# Side-chain changes in a minibinder against UPF0102 protein HY3_06395

The target was the UPF0102 protein HY3_06395 from Alphaproteobacteria.

Target sequence: MAEGRSTGARGPSPKRKAAEQRGRKGETLAAWSLRLKGYRILAQRVRTPVGEIDLIAEKSGTIIFVEVKARAGRLAALNAVTPHAWARIARAADYWMARRPHYSDHGWRYDLIAITPARWPEHIRDAWRPGMF

Starting binder sequence: EEENEEDNRKLLEVFKKFIEKYRPYFSEKTLEKLEKYMKNFEKNIENGDEDLQGVYLAAKEGLEDIAGISDEEFQNRLAAIALAYLASQ

Modelled complex:
Amino acid sequence: MAEGRSTGARGPSPKRKAAEQRGRKGETLAAWSLRLKGYRILAQRVRTPVGEIDLIAEKSGTIIFVEVKARAGRLAALNAVTPHAWARIARAADYWMARRPHYSDHGWRYDLIAITPARWPEHIRDAWRPGMF
Amino acid sequence: EEENEEDNRKLLEVFKKFIEKYRPYFSEKTLEKLEKYMKNFEKNIENGDEDLQGVYLAAKEGLEDIAGISDEEFQNRLAAIALAYLASQ
């Protein structure tokens, strides 16, 4: 007879905790790489009602909204962020900036940081723009 | 503010480990320059005037002087130290 009962665990398994820690370390390394380039980190792991942003940073009158992707290589990281995902990030950026009018004269840019095993983060500037055809 | 200072202290430790690893290979001049930038970085952590780029460039120049390494190779060596430090936390 079929046994429909499941004893599967939900919540923090050892594998899920390890993956979460790798993600946090990748975001930390990404933030460090930006700071070493002269960026000021304005916020990390930003949650809004309309989406999330991994990092927000500023340098020379430009604010960057950064997605951090841990993948096997650069191309895989670039492909991992769909146009739909970028649109969500852009909505979250609009929400965040709407509450900070003192940044109204700053430029905006959407960047990607690719984290690959055992390598320094790769900062891909201008990875996406609103209104791309 | 406190989060940024804590993060800066971690970065200070990463660069201390970098210097310790490569100290046997550095000239006295290179070590003196690196220690100067490290002192300035540490001095300015609390007031937010730290010069992280200066420390990074001094470390990169130090390895270029002794090994002729590329930017990518320097970054990979720094990544190894940073990742090992983060794994120990």

Every structure and outcome described here came from a model's prediction, and none from an experiment.

Trial 1. The binder was changed from Leu11 to Asn, Leu78 to His and Ala82 to Val. Leu11 in helix 1 and Ala82 in helix 4 had rested against target Trp32, and Leu78 in helix 4 against target Trp120. The changes made predicted binding far weaker, and the starting design remained the parent sequence. The variant could not be placed on the target with confidence. Polar side chains probably covered the tryptophan rings less well than leucine, although the branched valine may also have contributed.

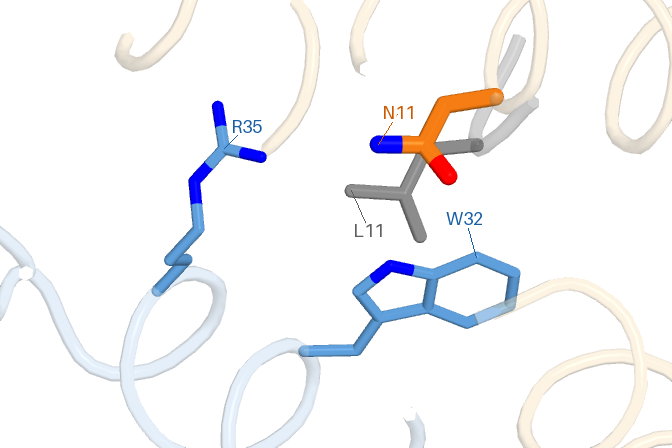
Leu11 to Asn, overlaid on the earlier design's pose near target Trp32 and Arg35, with the old side chain gray, the new one orange and target residues blue. Throughout, dashed lines are the polar contacts of just the one model drawn; the discussion ignores those that don't recur across predictions.

Trial 2. Asp7 was changed to Ser and Gln75 to Ala. Asp7 in helix 1 had packed against and hydrogen-bonded to target Trp32 and formed a salt bridge with target Arg35; Gln75 in helix 4 had touched target Trp120. The predicted result was a loss of binding. Ser7 hydrogen-bonded to both former partners, and Ala75 still reached the target, but binder Glu50 and Leu52 lost contact with Arg35. Reduced packing and charge pairing around Trp32 and Arg35 may have been responsible.

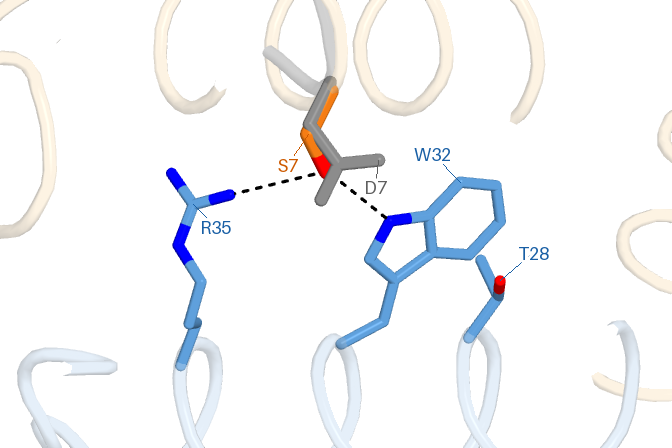
Asp7 to Ser, with target Thr28, Trp32 and Arg35.

Trial 3. Asn8 was changed to Asp and Gly54 to Gln. Asn8 in helix 1 had hydrogen-bonded to target Arg35, while Gly54 in helix 3 had no steady target contact. In the model, this binder outperformed the parent sequence and replaced it. Asp8 formed a salt bridge with Arg35, and binder Asp49 took over from Glu50 as another partner. Binder Gln53 gained contacts with the Arg35 backbone and target Leu36. The added negative charge plausibly suited the arginine, but Gln54, though still without a target contact, may have helped by stabilizing its helix.

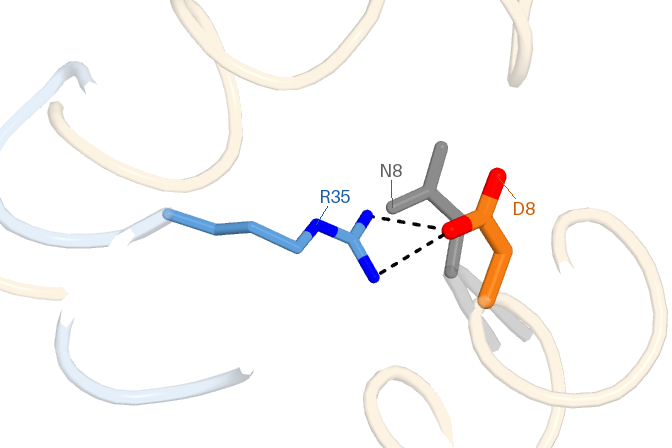
Asn8 to Asp, with target Arg35.

Trial 4. The changes were Asp7 to Gln, Gln53 to Phe and Ala82 to Met. Asp7 had engaged target Trp32 and Arg35, Gln53 had contacted target Leu36 and the Arg35 backbone, and Ala82 had grazed target Leu29 and Trp32. Together they weakened predicted binding. Gln7 kept only its hydrogen bond to Trp32, and Phe53, unable to make a side-chain hydrogen bond, merely brushed Leu36. Met82 reached target Leu29, Trp32 and Trp120, but binder Ala79 and Leu83 lost contacts, suggesting that its bulk shifted helix 4.

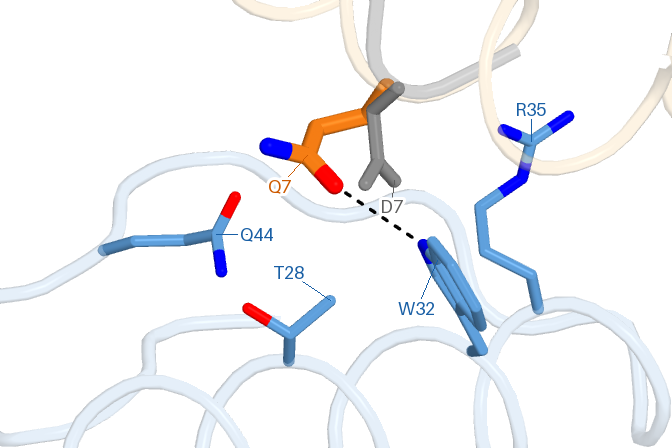
Asp7 to Gln, with target Thr28, Trp32, Arg35 and Gln44.

Trial 5. Asn4 to Val was combined with Asp7 to Gln and Gln53 to Phe. Asn4 in helix 1 had no steady target contact; Asp7 had engaged target Trp32 and Arg35, and Gln53 target Arg35 and Leu36. The computed outcome was a large loss. Gln7 and Phe53 again gave up their polar links to Arg35, and Val4 found no partner. The contacts did not explain why the loss exceeded that of trial 4.

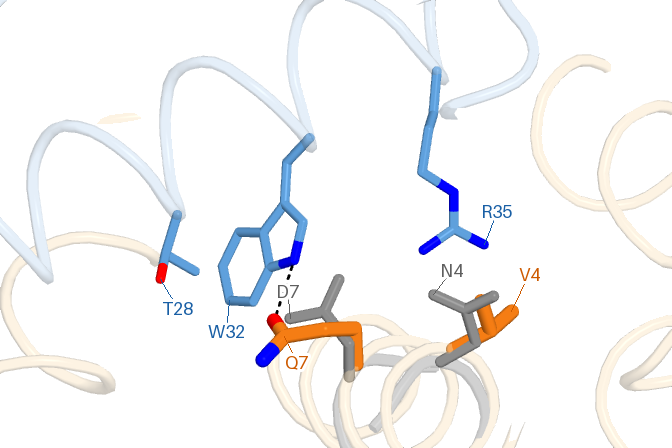
Asp7 to Gln and Asn4 to Val, with target Thr28, Trp32 and Arg35.

Trial 6. Asp7 was changed to Gln, Asp49 to Glu and Ala87 to Asp. Asp7 and Asp49 (helix 3) had formed salt bridges with target Arg35, Asp7 also engaging target Trp32, while Ala87 in helix 4 had only grazed target Lys25. This binder was predicted to outperform the parent sequence, and all three changes were carried forward. Gln7 packed against and hydrogen-bonded to Trp32, the longer Glu49 added packing to its salt bridge, and Asp87 paired with Lys25. Binder Glu3 now hydrogen-bonded to target Gln44, and Asn4 settled against target Arg35 and Arg40, although Gln53 loosened. Better charge pairing and a wider footprint probably helped, but no change could be credited alone.

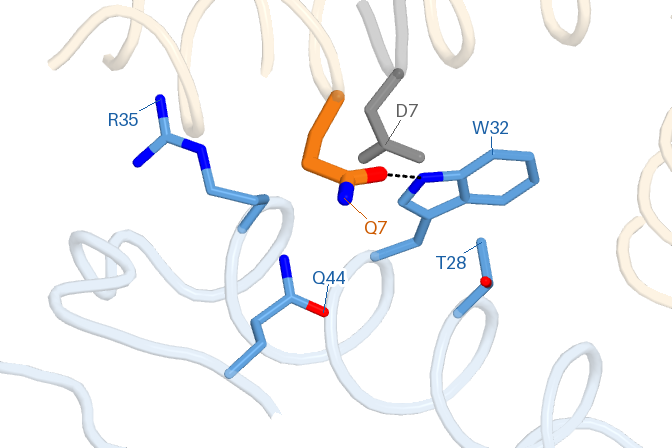
Asp7 to Gln, with target Thr28, Trp32, Arg35 and Gln44.

Trial 7. The changes were Pro24 to Gly, Gln53 to Phe and Ala79 to Leu. Pro24 in helix 1 had no steady target contact, Gln53 had skimmed target Leu36, Lys37 and Gly38, and Ala79 in helix 4 had lain against target Arg119 and Trp120. They made modelled binding weaker. Phe53 packed against Lys37 and Gly38, and Leu79 additionally reached target Leu29 and Ala118. However, binder Glu3, Asn4 and Gln7 each lost a contact, so the added bulk may have displaced the start of helix 1.

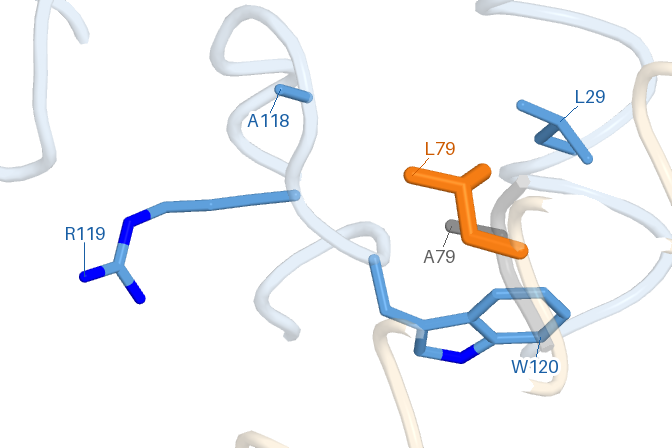
Ala79 to Leu, with target Leu29, Ala118, Arg119 and Trp120.

Trial 8. Asn4 was changed to Val and Ala82 to Met. Asn4 had packed against target Arg35, Arg40 and Ile41 and hydrogen-bonded to the Ile41 backbone; Ala82 had touched target Trp32. The prediction for this pair was a loss. Val4 only grazed Ile41, and binder Glu3 released target Gln44. Met82 again spanned target Leu29, Trp32 and Trp120, which apparently did not compensate for the lost polar anchoring.

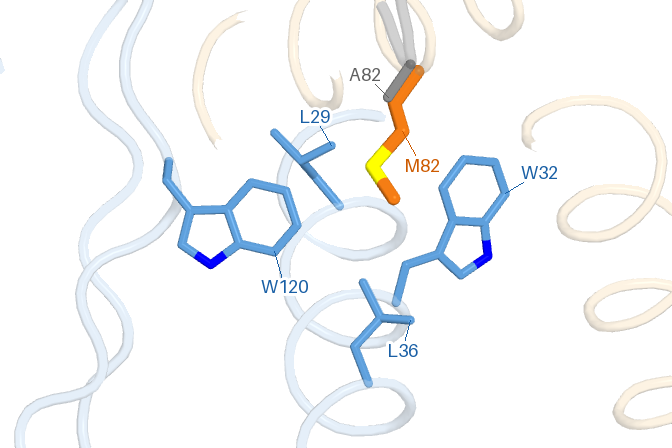
Ala82 to Met, with target Leu29, Trp32, Leu36 and Trp120.

Trial 9. Gln53 to Phe and Ala79 to Leu were tested without the change at Pro24. The old residues had lain, respectively, lightly against target Leu36 to Gly38 and against target Arg119 and Trp120. The binder underperformed the parent sequence in the model. The new side chains packed as in trial 7, and helix 1 lost the same contacts. Gly24 was therefore not needed for that predicted loss.

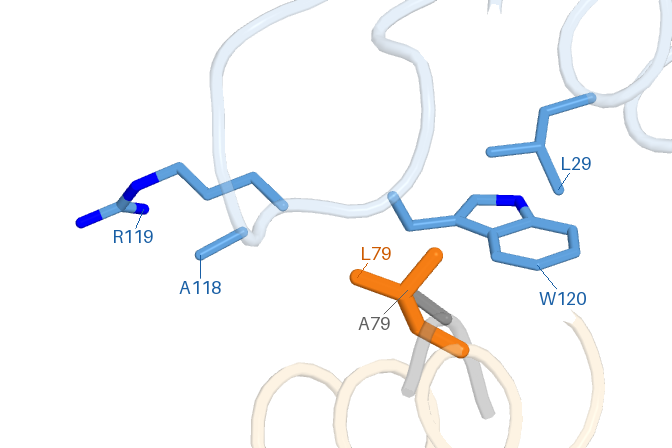
Ala79 to Leu, with target Leu29, Ala118, Arg119 and Trp120.

Trial 10. The changes were Asn4 to Val, Gln53 to Phe and Ala82 to Met. Asn4 had engaged target Arg35, Arg40 and Ile41, Gln53 had skimmed target Leu36 to Gly38, and Ala82 had touched target Trp32. Predicted binding became far weaker. Met82 packed as before, Val4 and Phe53 made only glancing contacts, and binder Glu49 stopped packing against Arg35. Only Phe53 distinguished this variant from trial 8, so it appeared to deepen the loss, perhaps by disturbing helix 3.

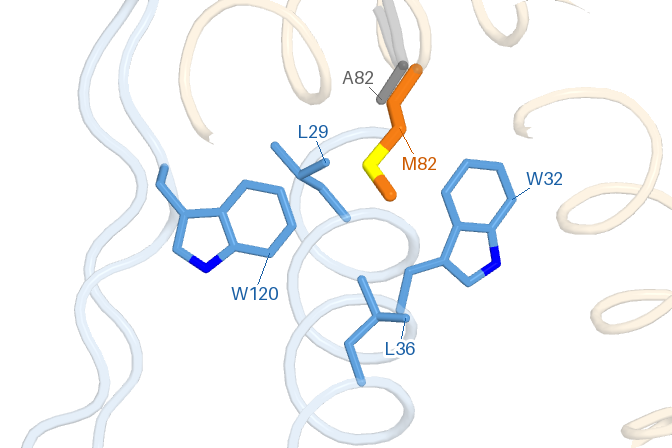
Ala82 to Met, with target Leu29, Trp32, Leu36 and Trp120.

Trial 11. Leu52 was changed to Met, Ala82 to Tyr and Asp87 to Tyr. Leu52 in helix 3 had packed against target Leu36, Ala82 had touched target Trp32, and Asp87 had paired with target Lys25. The modelled effect on binding was a loss. Met52 kept its contact and Tyr82 also reached target Trp120, but Tyr87 offered Lys25 packing without a complementary charge. That exchange, or the weakened hold of binder Glu3 and Asn4, may have been the cause.

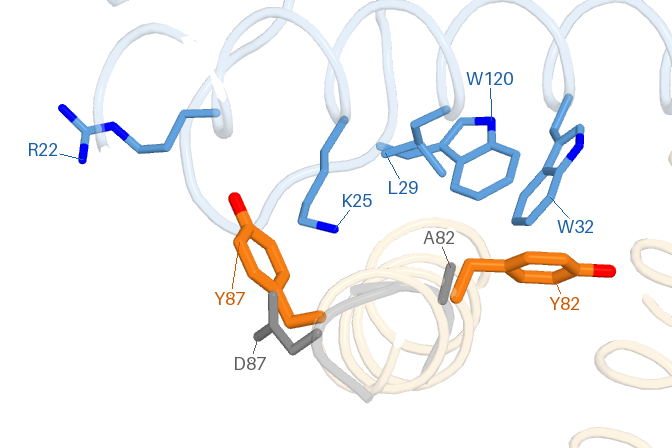
Ala82 to Tyr and Asp87 to Tyr, with target Arg22, Lys25, Leu29, Trp32 and Trp120.

Trial 12. Glu1 was changed to Phe and Glu72 to Arg. Glu1, at the binder's N terminus, had formed a salt bridge with target Arg40, and Glu72 in helix 4 another with target Arg119. The binder was predicted to perform much like the parent sequence, which was retained. Phe1 lay against target Ile41, Leu42 and Gln44, while Arg72 brought a like charge near Arg119. Either these salt bridges mattered little, or the new packing offset their removal.

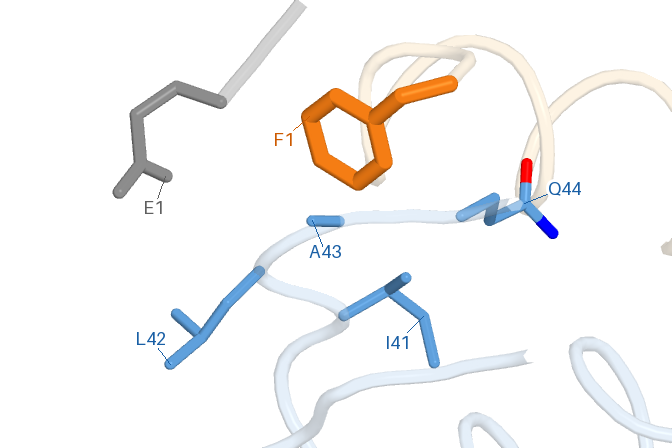
Glu1 to Phe, with the old binder overlaid on the new pose, beside target Ile41, Leu42, Ala43 and Gln44.

Trial 13. Asn4 was changed to Glu and Leu78 to Ala. Asn4 had engaged target Arg35, Arg40 and Ile41, and Leu78 had covered target Trp120. The pair made computed binding far weaker. Glu4 only brushed Arg35 and Ile41, and binder Glu3, Gln7 and Glu49 lost contacts. Ala78 still touched Trp120, but presumably buried less of its ring. Both changes could have contributed.

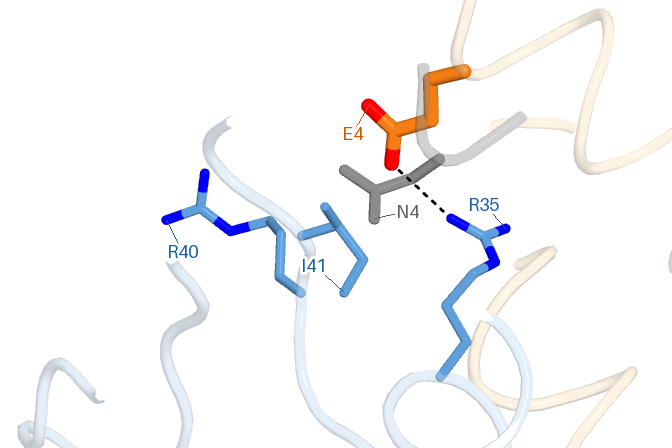
Asn4 to Glu, with target Arg35, Arg40 and Ile41.

Trial 14. The changes were Asn4 to Met, Gln7 to Phe and Asp87 to Trp. Asn4 had hydrogen-bonded to the target's Ile41 backbone, Gln7 had hydrogen-bonded to target Trp32, and Asp87 had paired with target Lys25. A large loss of binding was predicted. Met4 packed against Ile41, Phe7 against target Ala31, Trp32, Arg35 and Ile41, and Trp87 against target Arg22 and Lys25. The added nonpolar contact seemed a poor substitute for the original polar side-chain interactions.

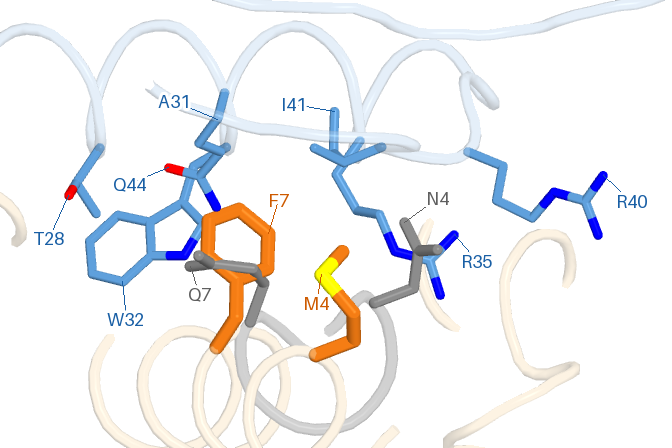
Gln7 to Phe and Asn4 to Met, with target Thr28, Ala31, Trp32, Arg35, Arg40, Ile41 and Gln44.

Trial 15. Leu52 was changed to Met, Glu72 to Tyr and Tyr85 to Glu. Leu52 had touched target Leu36, Glu72 had paired with target Arg119, and Tyr85 in helix 4 had packed against target Trp32. In the model, the binder fell far short of the parent sequence. Met52 and Tyr72 kept their partners, the latter through packing and a hydrogen bond, but Glu85 had no steady contact. Removing an aromatic neighbor of Trp32 was a likely cause, though it was not tested alone.

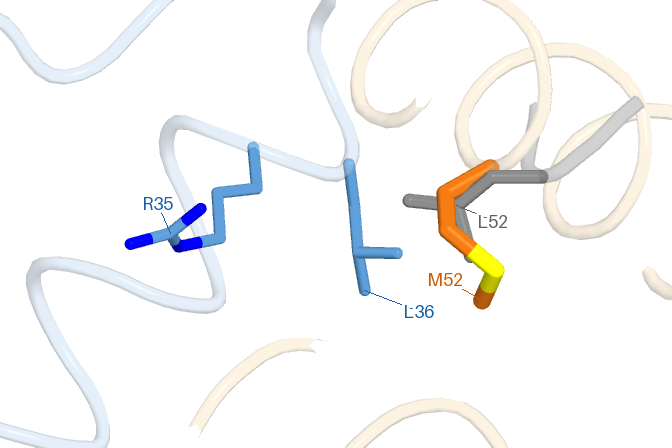
Leu52 to Met, with target Arg35 and Leu36.

Trial 16. Phe15 was changed to Trp and Gln53 to Pro. Phe15 in helix 1 had packed against target Leu36, and Gln53 had skimmed target Leu36 to Gly38. These changes greatly weakened predicted binding. Trp15 still met Leu36 and Pro53 touched the target only lightly, while binder Asn4, Gln7 and Glu49 lost packing. Proline may have distorted helix 3, or the larger ring may have crowded the interface.

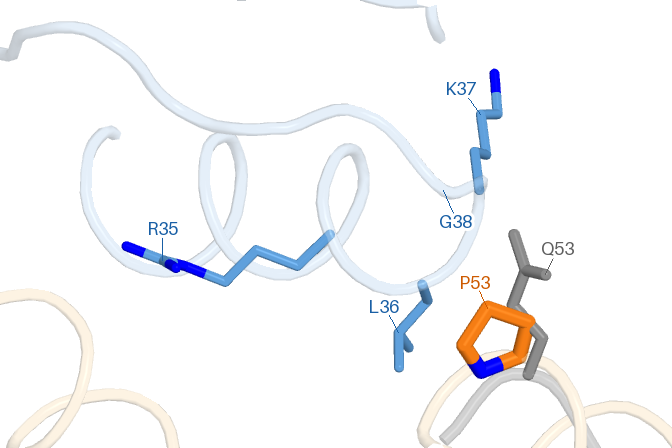
Gln53 to Pro, with target Arg35, Leu36, Lys37 and Gly38.

Trial 17. Asn4 was changed to Asp and Leu86 to Glu. Asn4 had engaged target Arg35, Arg40 and Ile41, and Leu86 in helix 4 had nestled among target Lys25, Thr28, Leu29 and Trp32. The computed result was a large loss. Asp4 formed a salt bridge with Arg35 but, lacking an amide donor, lost the hydrogen bond to the Ile41 backbone. Glu86 retained only Thr28 and Trp32, and its carboxylate was probably ill-suited to this partly nonpolar site.

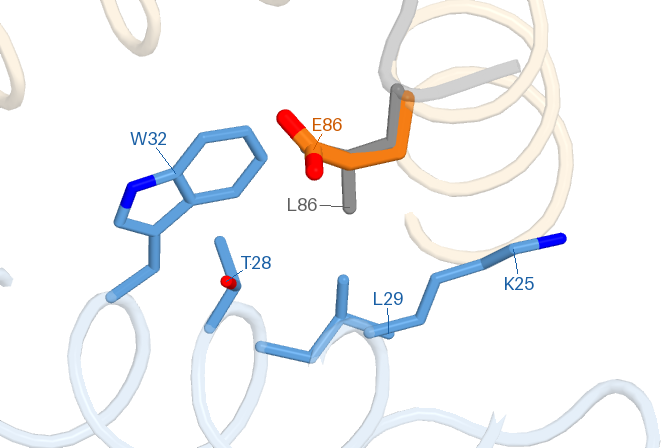
Leu86 to Glu, with target Lys25, Thr28, Leu29 and Trp32.

Trial 18. The changes, all in helix 4, were Leu83 to Tyr, Leu86 to His and Asp87 to Glu. Leu83 had touched target Leu29, Leu86 had contacted target Lys25, Thr28, Leu29 and Trp32, and Asp87 had paired with Lys25. The binder was predicted to underperform the parent sequence. Tyr83 reached both Leu29 and Lys25, and Glu87 kept the salt bridge. His86 hydrogen-bonded to Thr28 but left Leu29 and Trp32, and binder Leu52 left target Leu36. The lost nonpolar packing plausibly outweighed the gains.

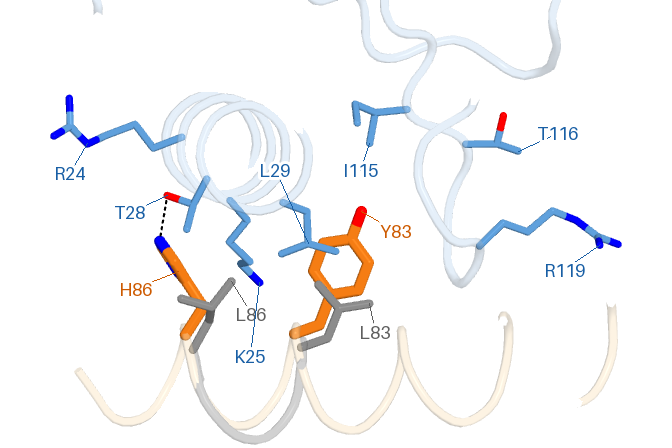
Leu86 to His and Leu83 to Tyr, with target Arg24, Lys25, Thr28, Leu29, Ile115, Thr116 and Arg119.

Trial 19. Asp8 was changed to Met and Leu86 to Arg. Asp8 had formed a salt bridge with target Arg35, and Leu86 had contacted target Lys25, Thr28, Leu29 and Trp32. The changes left predicted binding about the same, and the parent sequence was retained. Met8 packed against Arg35, as did binder Gln7 and Leu11, perhaps compensating for the salt bridge. Arg86 packed against Lys25 and Trp32 and hydrogen-bonded to the Lys25 backbone, so its long aliphatic stem may have partly stood in for leucine.

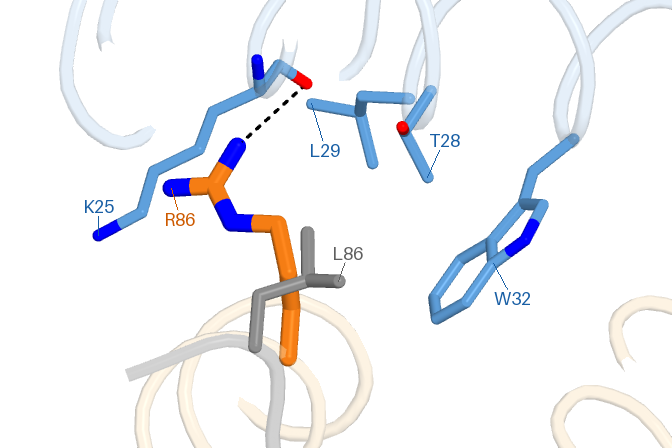
Leu86 to Arg, with target Lys25, Thr28, Leu29 and Trp32.

The best design overall was that of trial 6, carrying Asp7 to Gln, Asn8 to Asp, Asp49 to Glu, Gly54 to Gln and Ala87 to Asp. It was predicted to bind far better than the starting design, with a confidently modelled interface.

Final binder sequence: EEENEEQDRKLLEVFKKFIEKYRPYFSEKTLEKLEKYMKNFEKNIENGEEDLQQVYLAAKEGLEDIAGISDEEFQNRLAAIALAYLDSQ

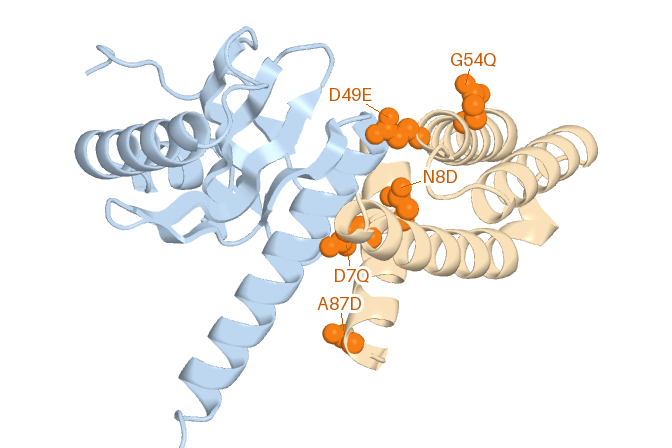
The whole final complex, with the target pale blue, the binder pale orange and side chains that differ from the start shown as orange spheres.

Because the changes came in groups, the preferences of individual positions remained inferences. The predictions favored close packing around the target's exposed nonpolar residues. Binder Gln7, Lys10, Leu11, Val14, Ala82, Tyr85 and Leu86 surrounded target Trp32; Leu11, Phe15, Leu52 and Tyr56 covered target Leu36; Gln75, Leu78 and Ala79 met target Trp120; and Leu83 and Leu86 met target Leu29.

Around this core, the predictions favored acidic partners for the target's basic residues: binder Asp8 and Glu49 for Arg35, and Asp87 for Lys25. The charges at binder positions 1, 8 and 72 appeared replaceable when new packing accompanied the change. At position 4 the small amide of Asn, hydrogen-bonded to the target's Ile41 backbone, was preferred to every alternative tried.

The predictions disfavored variants with larger side chains at binder positions 79 and 82, Phe or Pro at 53, aromatics at 87, or substitutes for the packing residues Leu11, Leu78 and Tyr85. Position 86 appeared to accept Leu or Arg better than Glu or His. Added bulk often made new local contacts while loosening helix 1, so the predictions favored side chains that preserved the fit of the whole interface.